The binder covers a patch on a molybdopterin oxidoreductase from the Terrabacteria group, made up of a largely hydrophobic helical face, the strand beside it and the loop leading into that strand. The target sequence may represent just one domain of the protein, and the binder is a 72-residue minibinder. All structures here are computed, and every outcome is a prediction from the modelled interface rather than a measurement.

Target sequence: MEKMLVCIQCPQGCKLTVSHSGEGVSVTGNKCPRGASYAQQELINPCRTLTTTVRTAFVDFPLLPVRTLGEIPLKSVFGAMGEISRLVVKKRLRPGDVVLEKLYNTDVALIATDDMTMGEKYAKGSEDYGRDGILS

Starting binder: DRRRMRRRLRRLLRKFGLEDMREEFEDFMDEMSDSKAEEMLRGLEEAVRDPSITTFEFGGDRYDIGALRAMR

Structure prediction before any mutation:
């Protein structure tokens, strides 16, 4: 598998080609050793946004879409998924509301990406602070 | 046999397009008991065969297959 990266380690902005074979990583296109090191680090410790769902206590909204606010290391993904699988959201949340401040062993928050308050008695008063924070 | 389990896992990762997570999956599987590892592998194998399966379960935890695919 091949990837193209732009090196940020020097002013040249070298276009790096990074190849991942079954035994290792090779880098070409770098003009200095720092470009090769940069490309290897991007392959050794890959990070991703985790987008999934979490269970809620609400019969009318059983699964809430969530995502990490930022990226987490791939090595943390399964621990994070395990923690999420054990959660139950017991409060009506809106997009951007924090579900967990620190997901698993990371400093990355888990946030809601859908609105649990749409279409019912919460429609007008449920933006950020409920009925007291915004509309009262 | 852990070698056989690792071979099954690598095949499954290829089918999901998750080969770049091989070390992470292997580390995860290595930290669990043989019975939990087998449960995980069977769940993944079922999801490969049946696209309507969107989650798999082991050890009481549910794992979102769509989330795994989205991380490619």
């Amino acid at each position: 598998m091949e990837k193209m990266l732009v090196c940020i380690q020097c002013p040249q902005g070298c276009k790096l080609t990074v190849s991942h074979s079954g035994e290792g990583v090779s880098v070409t296109g770098n003009k200095c050793p720092r470009g090769a090191s940069y490309a290897q680090q991007e392959l050794i410790n890959p990070c991703r946004t985790l987008t999934t769902t979490v269970r809620t206590a609400f019969v009318d909204f059983p699964l809430l879409p969530v995502r990490t606010l930022g990226e987490i290391p791939l090595k943390s993904v399964f621990g994070a998924m395990g923690e999420i699988s054990r959660l139950v959201v017991k409060k009506r949340l809106r997009p951007g509301d924090v579900v967990l401040e620190k997901l698993y062993n990371t400093d990355v928050a888990l946030i809601a990406t859908d609105d649990m308050t749409m279409g019912e008695k919460y429609a007008k008063g449920s933006e950020d602070y409920g009925r007291d924070g915004i509309l009262s | 046999d852990r070698r056989r389990m690792r071979r099954r896992l690598r095949r499954l990762l290829r089918k999901f397009g998750l080969e770049d997570m091989r070390e992470e999956f292997e580390d995860f599987m290595d930290e669990m008991s043989d019975s939990k590892a087998e449960e995980m592998l069977r769940g993944l194998e079922e999801a490969v065969r049946d696209p309507s399966i969107t989650t798999f379960e082991f050890g009481g935890d549910r794992y979102d297959i769509g989330a795994l695919r989205a991380m490619r």

In the starting model, binder M21, F25, F28 and L68 gather around target F78, while E24 lies against target L74 and K75. On the binder's second strand, D61 forms a salt bridge with target R86, Y63 rests on target M81 and G82, and D64 hydrogen-bonds to target T52. Binder M71 reaches target R48, L50 and V77. Each candidate is made from, and compared with, the working design, meaning the best sequence up to that point.

## Candidate 1: F28W+D61H

In the F28W+D61H variant, predicted recognition of the target is far poorer than in the starting design. Before the mutations, binder F28 in helix 2 touches target F78, and D61 pairs with target R86. Afterwards the binder has no reliable placement. Tryptophan adds bulk and histidine removes a negative charge, so either or both could be responsible.

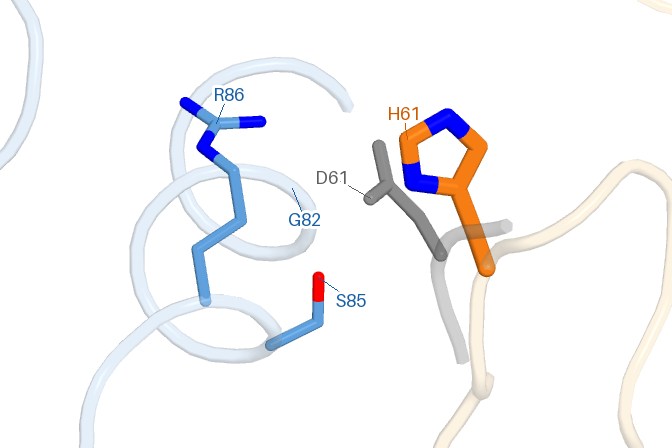
Binder mutation D61H, with the old side chain in gray, the new one in orange and target G82, S85 and R86 in blue. Here and below, any dashes link polar atoms that lie close in one sampled model; the text counts only contacts that most of the models share.

## Candidate 2: F28I+D61Q

When you put F28I+D61Q into the binder, predicted affinity falls sharply. Isoleucine replaces the ring next to target F78 with a β-branched side chain, which helices accept less readily, and glutamine offers target R86 no charge. The bound arrangement is again uncertain, and the two effects cannot be separated.

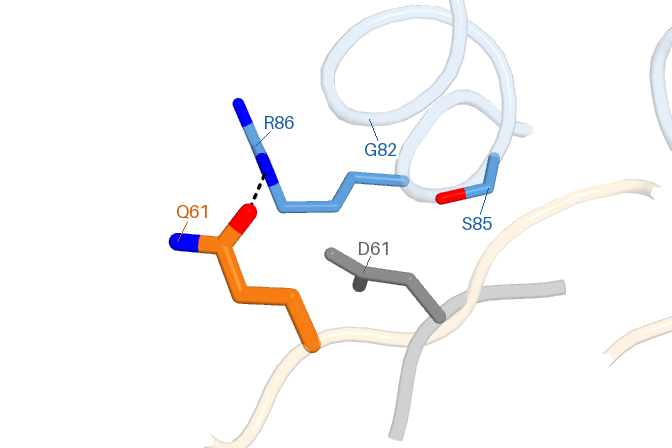
Binder mutation D61Q beside target G82, S85 and R86.

## Candidate 3: E24L

The computed read on E24L is probably a large gain in affinity. Leucine at this helix 2 position keeps the glutamate's contacts with target L74 and K75 and adds target F78. Binder L68 also picks up target V77, although binder R62 comes close to the like charge of target R55. The likely explanation is that this spot is mostly nonpolar despite the nearby lysine, so a hydrocarbon side chain suits it better than a carboxylate. E24L enters the working design.

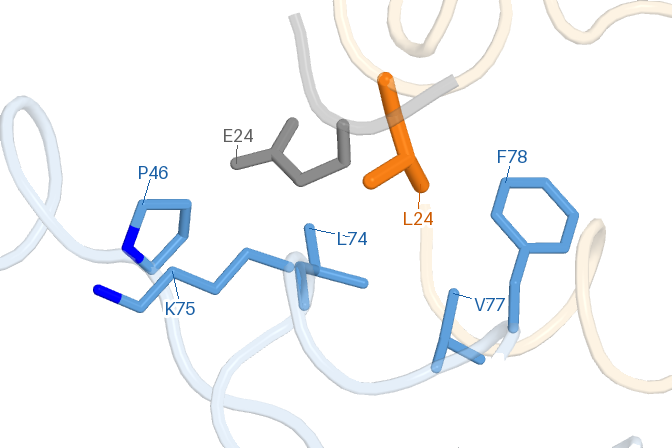
Binder mutation E24L among target P46, L74, K75, V77 and F78.

## Candidate 4: L68R

The modelled outcome of L68R for engagement of the target is a heavy loss. Binder L68, in helix 4, sits against target V77, F78 and M81, and with arginine there the model finds no convincing complex. Burying a long, charged side chain among nonpolar residues is probably too costly.

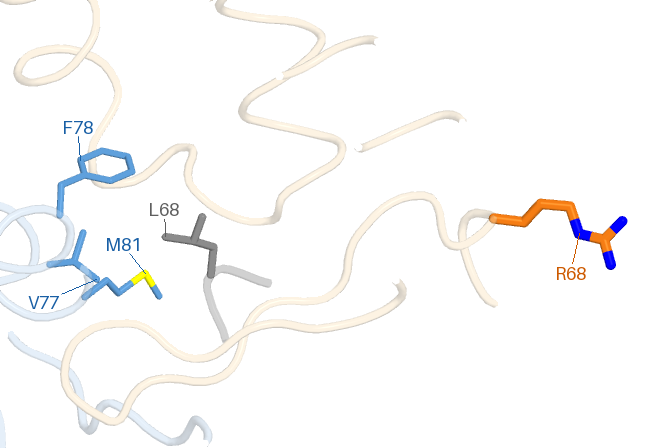
The L68R variant laid onto the earlier design's pose, with target V77, F78 and M81.

## Candidate 5: F16L+G66E

With F16L+G66E, the binder is predicted to hold the target more firmly. Neither position 16 in helix 1 nor position 66 in helix 4 makes lasting contact with the target, before or after, so the contacts do not explain the gain. Replacing glycine may steady helix 4, and leucine may alter the binder's internal packing, but neither can be credited alone. Both mutations are carried forward.

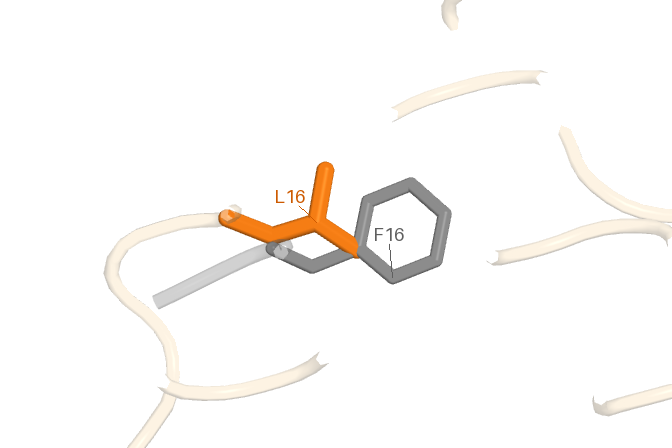
Binder mutation F16L, with no target residue near enough to be drawn.

## Candidate 6: M71K

In the M71K variant, computed recognition is much poorer than in the working design. Binder M71, in helix 4, makes a backbone hydrogen bond to target R48 and nestles among target R48, L50, L74 and V77. The lysine variant cannot be placed with confidence. Lysine has a similar reach, but its positive tip is probably unwelcome among hydrophobic residues and beside an arginine.

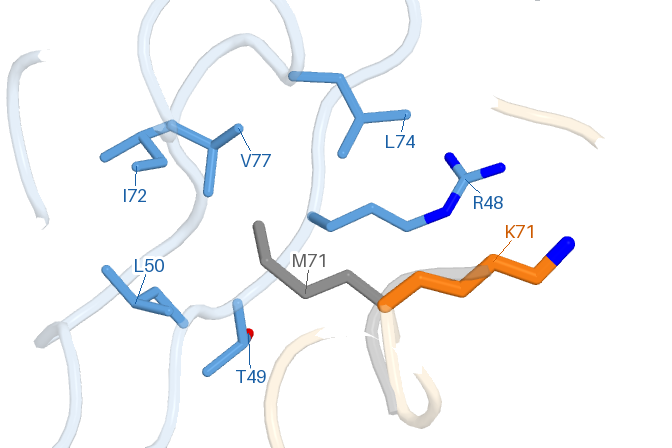
The M71K variant laid onto the earlier design's pose, near target R48, L50, L74 and V77.

## Candidate 7: L68F+M71L

Putting L68F+M71L into the binder lowers its expected affinity. Both new residues keep the target partners of the old ones, and the backbone hydrogen bond to target R48 survives. Elsewhere, however, binder M21 loses target L74 and binder L24 loses target V77. The reshaped helix 4 face may seat the binder a little differently, though it is unclear which mutation matters more.

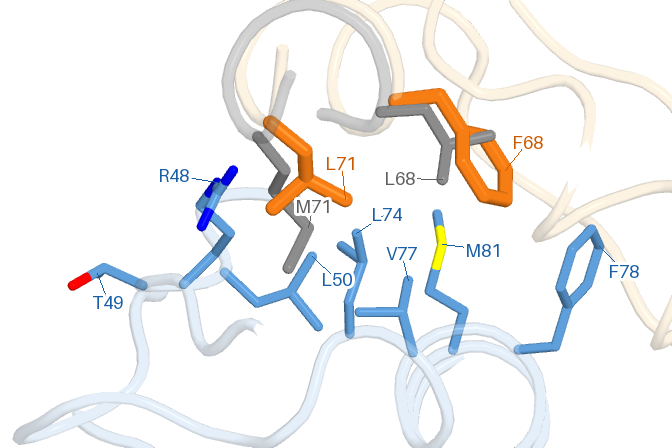
Binder mutations L68F+M71L against target R48, L50, L74, V77, F78 and M81.

## Candidate 8: L24F

The prediction for L24F is a probable loss of affinity. In the working design, binder L24 touches target L74, K75, V77 and F78. Phenylalanine keeps the first two but trades V77 and F78 for target P46, while binder M21 loses target L74 and binder L68 loses target V77. Hydrophobicity alone seems insufficient here, since the ring is apparently too bulky to sit where leucine does.

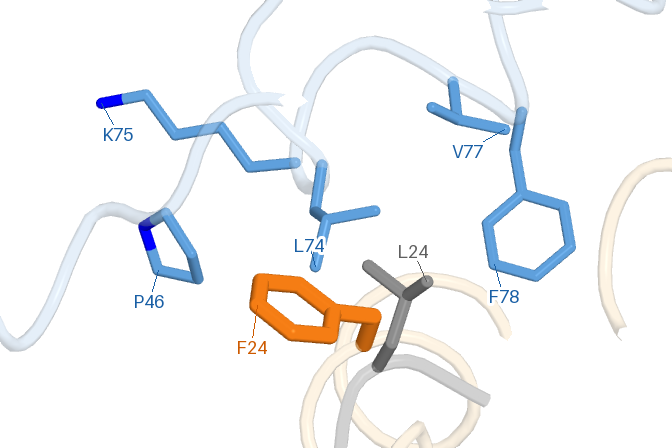
Binder mutation L24F with target P46, L74, K75, V77 and F78.

## Candidate 9: D64T

For engagement of the target, the computed result of D64T is a loss. Aspartate at this strand position both hydrogen-bonds to target T52 and fits closely against it. Threonine keeps only the hydrogen bond, which suggests that the aspartate's shape or charge also contributes.

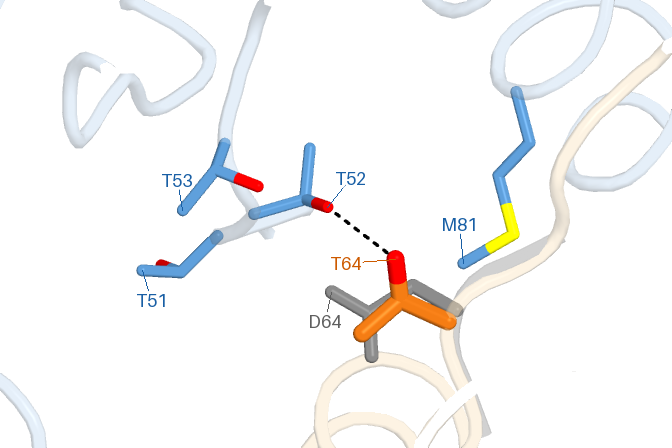
Binder mutation D64T near target T51, T52, T53 and M81.

## Candidate 10: F28M

With F28M, the modelled binder holds the target about as firmly as before. Methionine touches target F78 just as phenylalanine does, probably because its long, flexible side chain can cover similar space. An aromatic ring appears unnecessary, but with no gain the working design keeps F28.

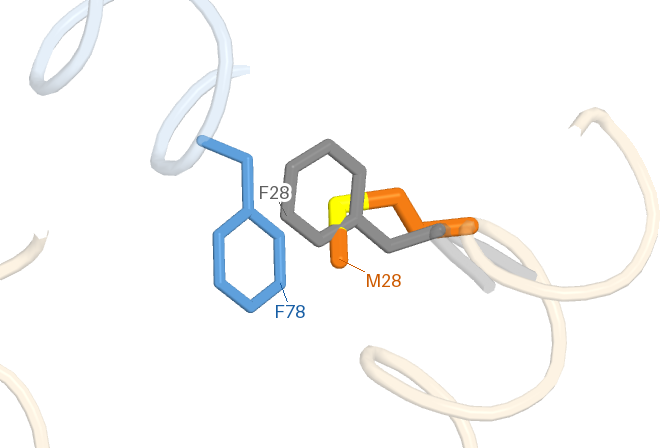
Binder mutation F28M next to target F78.

## Candidate 11: Y63F+M71A

Predicted recognition by the Y63F+M71A variant is poorer than by the working design. Binder F63 retains target F78 and M81 and adds G82. Binder A71 keeps its backbone hydrogen bond and contact with target R48 but no longer reaches target L50, L74 or V77, and binder L24 and L68 both lose target V77. These losses make the shortened side chain at 71 the likelier cause, though this pair alone cannot establish that.

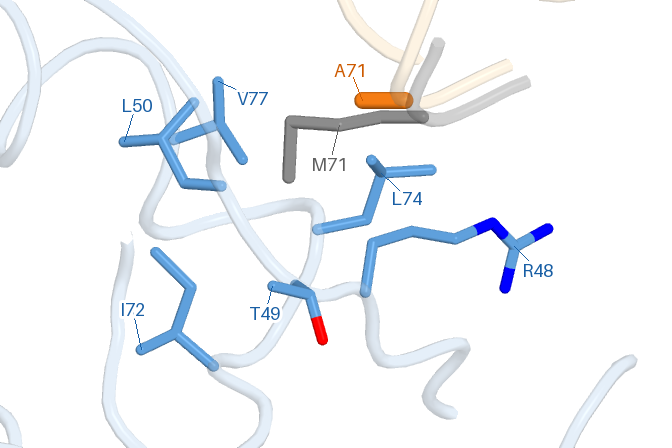
Binder mutation M71A facing target R48, L50, L74 and V77.

## Candidate 12: F58V

When F58V goes into the binder, predicted affinity rises. Position 58, in the first strand, has no persistent target contact with either side chain, but binder Y63 on the second strand gains target G82. Valine favors β structure and may help these strands settle, so the benefit is probably indirect. F58V joins the working design.

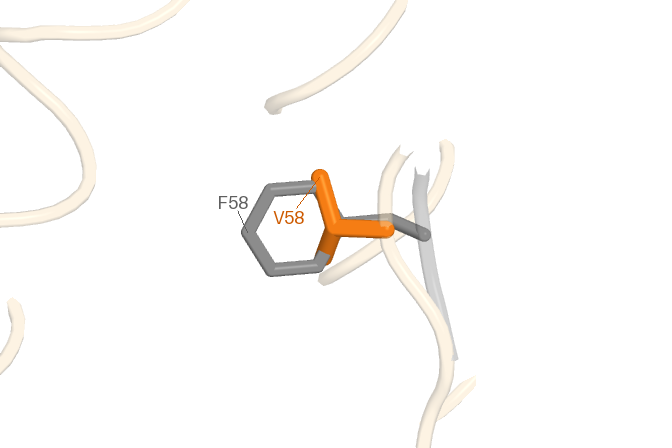
Binder mutation F58V, with no target residue close enough to show.

## Candidate 13: R62L

The computed read on R62L is probably no real difference in affinity. Binder R62, in the second strand, hydrogen-bonds to the backbone of target T53 and makes a backbone hydrogen bond to target S85. Leucine gives up the first and keeps the second, suggesting that the arginine side chain brings little net benefit. R62 stays.

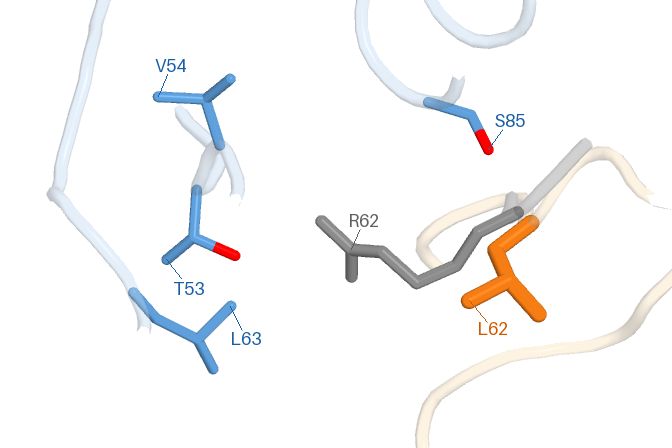
Binder mutation R62L near target T53, V54, L63 and S85.

## Candidate 14: D61N

D61N leaves modelled engagement of the target essentially unchanged. Asparagine stays against target G82 and replaces the salt bridge to target R86 with a hydrogen bond, so a neutral polar partner seems to be enough. Loss of this charge alone is therefore unlikely to explain candidates 1 and 2. The mutation is not adopted.

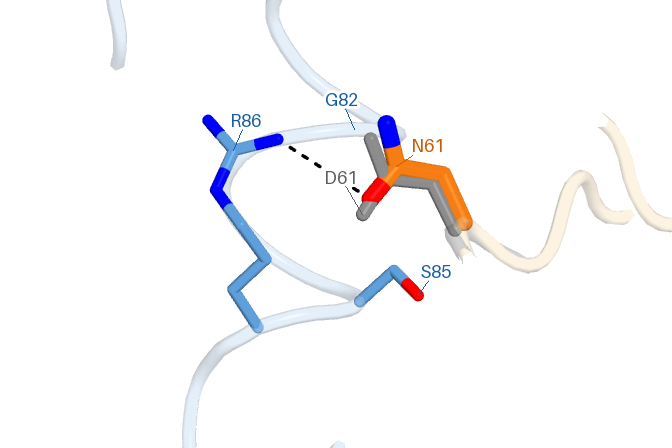
Binder mutation D61N with target G82, S85 and R86.

## Candidate 15: D61E

With D61E, the binder is expected to hold the target about as firmly as the working design does. Glutamate preserves both the contact with target G82 and the salt bridge to target R86, whose flexibility may absorb the extra length. Binder R62 comes near the like-charged target R55 with no evident net cost. D61 stays.

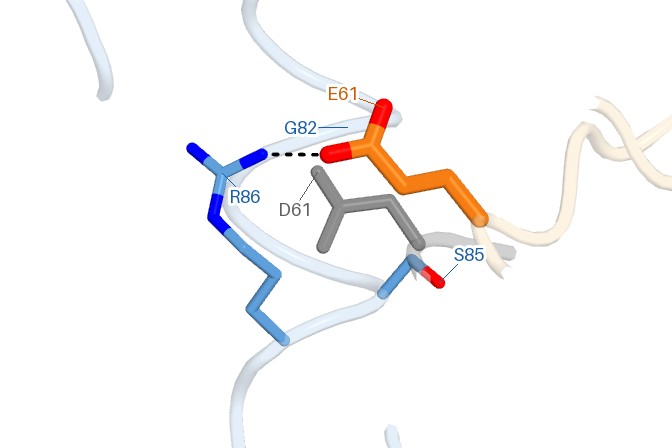
Binder mutation D61E alongside target G82, S85 and R86.

## Candidate 16: Y63F

In the Y63F variant, predicted recognition is about equal to that of the working design. The ring still lies on target F78 and M81, though contact with target G82 lapses. The hydroxyl looks dispensable, which points further toward M71A as the problem in candidate 11, although that candidate lacks F58V. The working design keeps Y63.

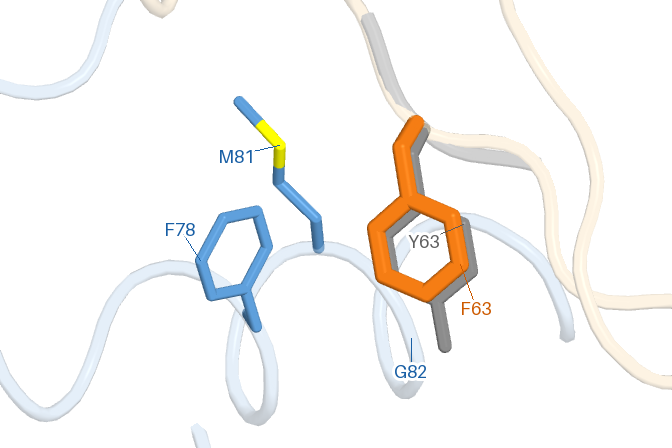
Binder mutation Y63F against target F78, M81 and G82.

## Candidate 17: F28L

When you put F28L into the binder, computed affinity drops steeply. Leucine keeps target F78 and even adds target L74, but binder L24 loses target K75, Y63 loses target G82, and M71 loses its backbone hydrogen bond to target R48. Since methionine is tolerated, the missing ring is unlikely to be the reason. The shorter, branched leucine may instead shift the binder and disturb contacts across the interface.

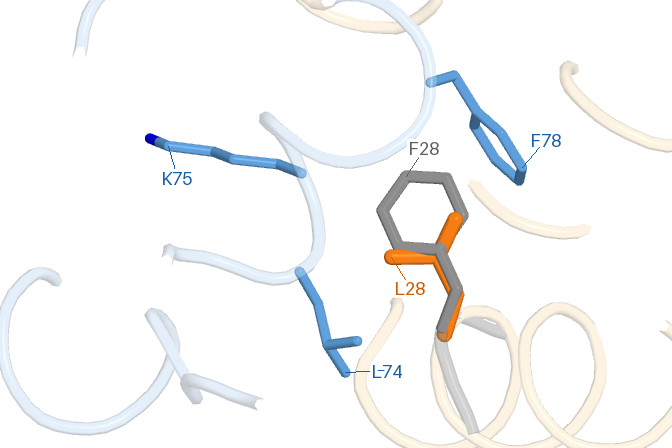
Binder mutation F28L, with the old binder laid onto the new pose beside target L74, K75 and F78.

## Candidate 18: L68H

The predicted outcome of L68H for engagement of the target is a large loss. Where leucine meets target V77, F78 and M81, histidine leaves the model without a dependable binding mode. As with arginine, a polar group probably matches this hydrophobic surface badly.

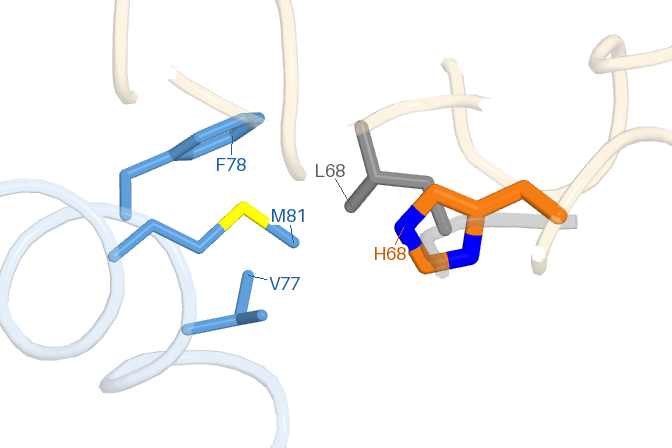
The L68H variant laid onto the earlier design's pose, beside target V77, F78 and M81.

## The best design and what the target favors

The highest-ranked design is candidate 12, which carries F16L+E24L+F58V+G66E. It is predicted to bind far better than the start, and its interface is modelled with confidence.

Final binder: DRRRMRRRLRRLLRKLGLEDMRELFEDFMDEMSDSKAEEMLRGLEEAVRDPSITTFEVGGDRYDIEALRAMR

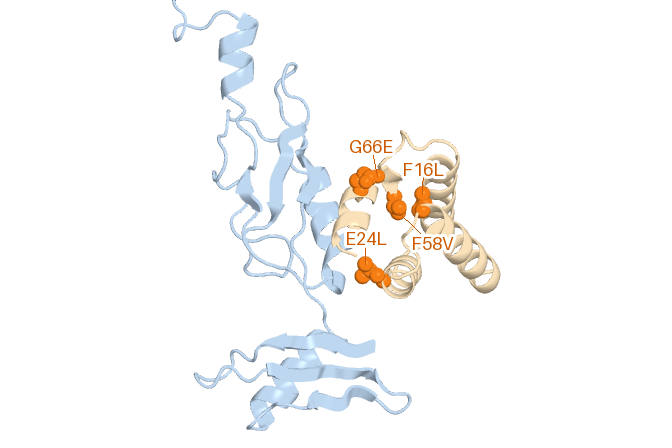
The whole final complex, with the target in pale blue, the binder in pale orange and the side chains that differ from the start as orange spheres.

The predictions favor a closely fitted hydrophobic cluster around target F78, built from binder positions 24, 25, 28, 63 and 68. Leucine does better than glutamate or phenylalanine at 24, and is also the best residue tried at 68. Position 28 accepts phenylalanine or methionine, position 63 accepts tyrosine or phenylalanine, and F25 is never varied. Methionine at 71 extends the nonpolar contact to target L50, L74 and V77.

Along the polar edge, the models prefer aspartate to threonine at binder position 64, opposite target T52. They allow aspartate, glutamate or asparagine at 61, opposite target R86, and arginine or leucine at 62. They also favor F58V and the pair F16L+G66E, which lie outside the direct contacts. The changes to avoid are charged or polar side chains at 68 and 71, leucine at 28, a bulky ring at 24 and, probably, a very short side chain at 71.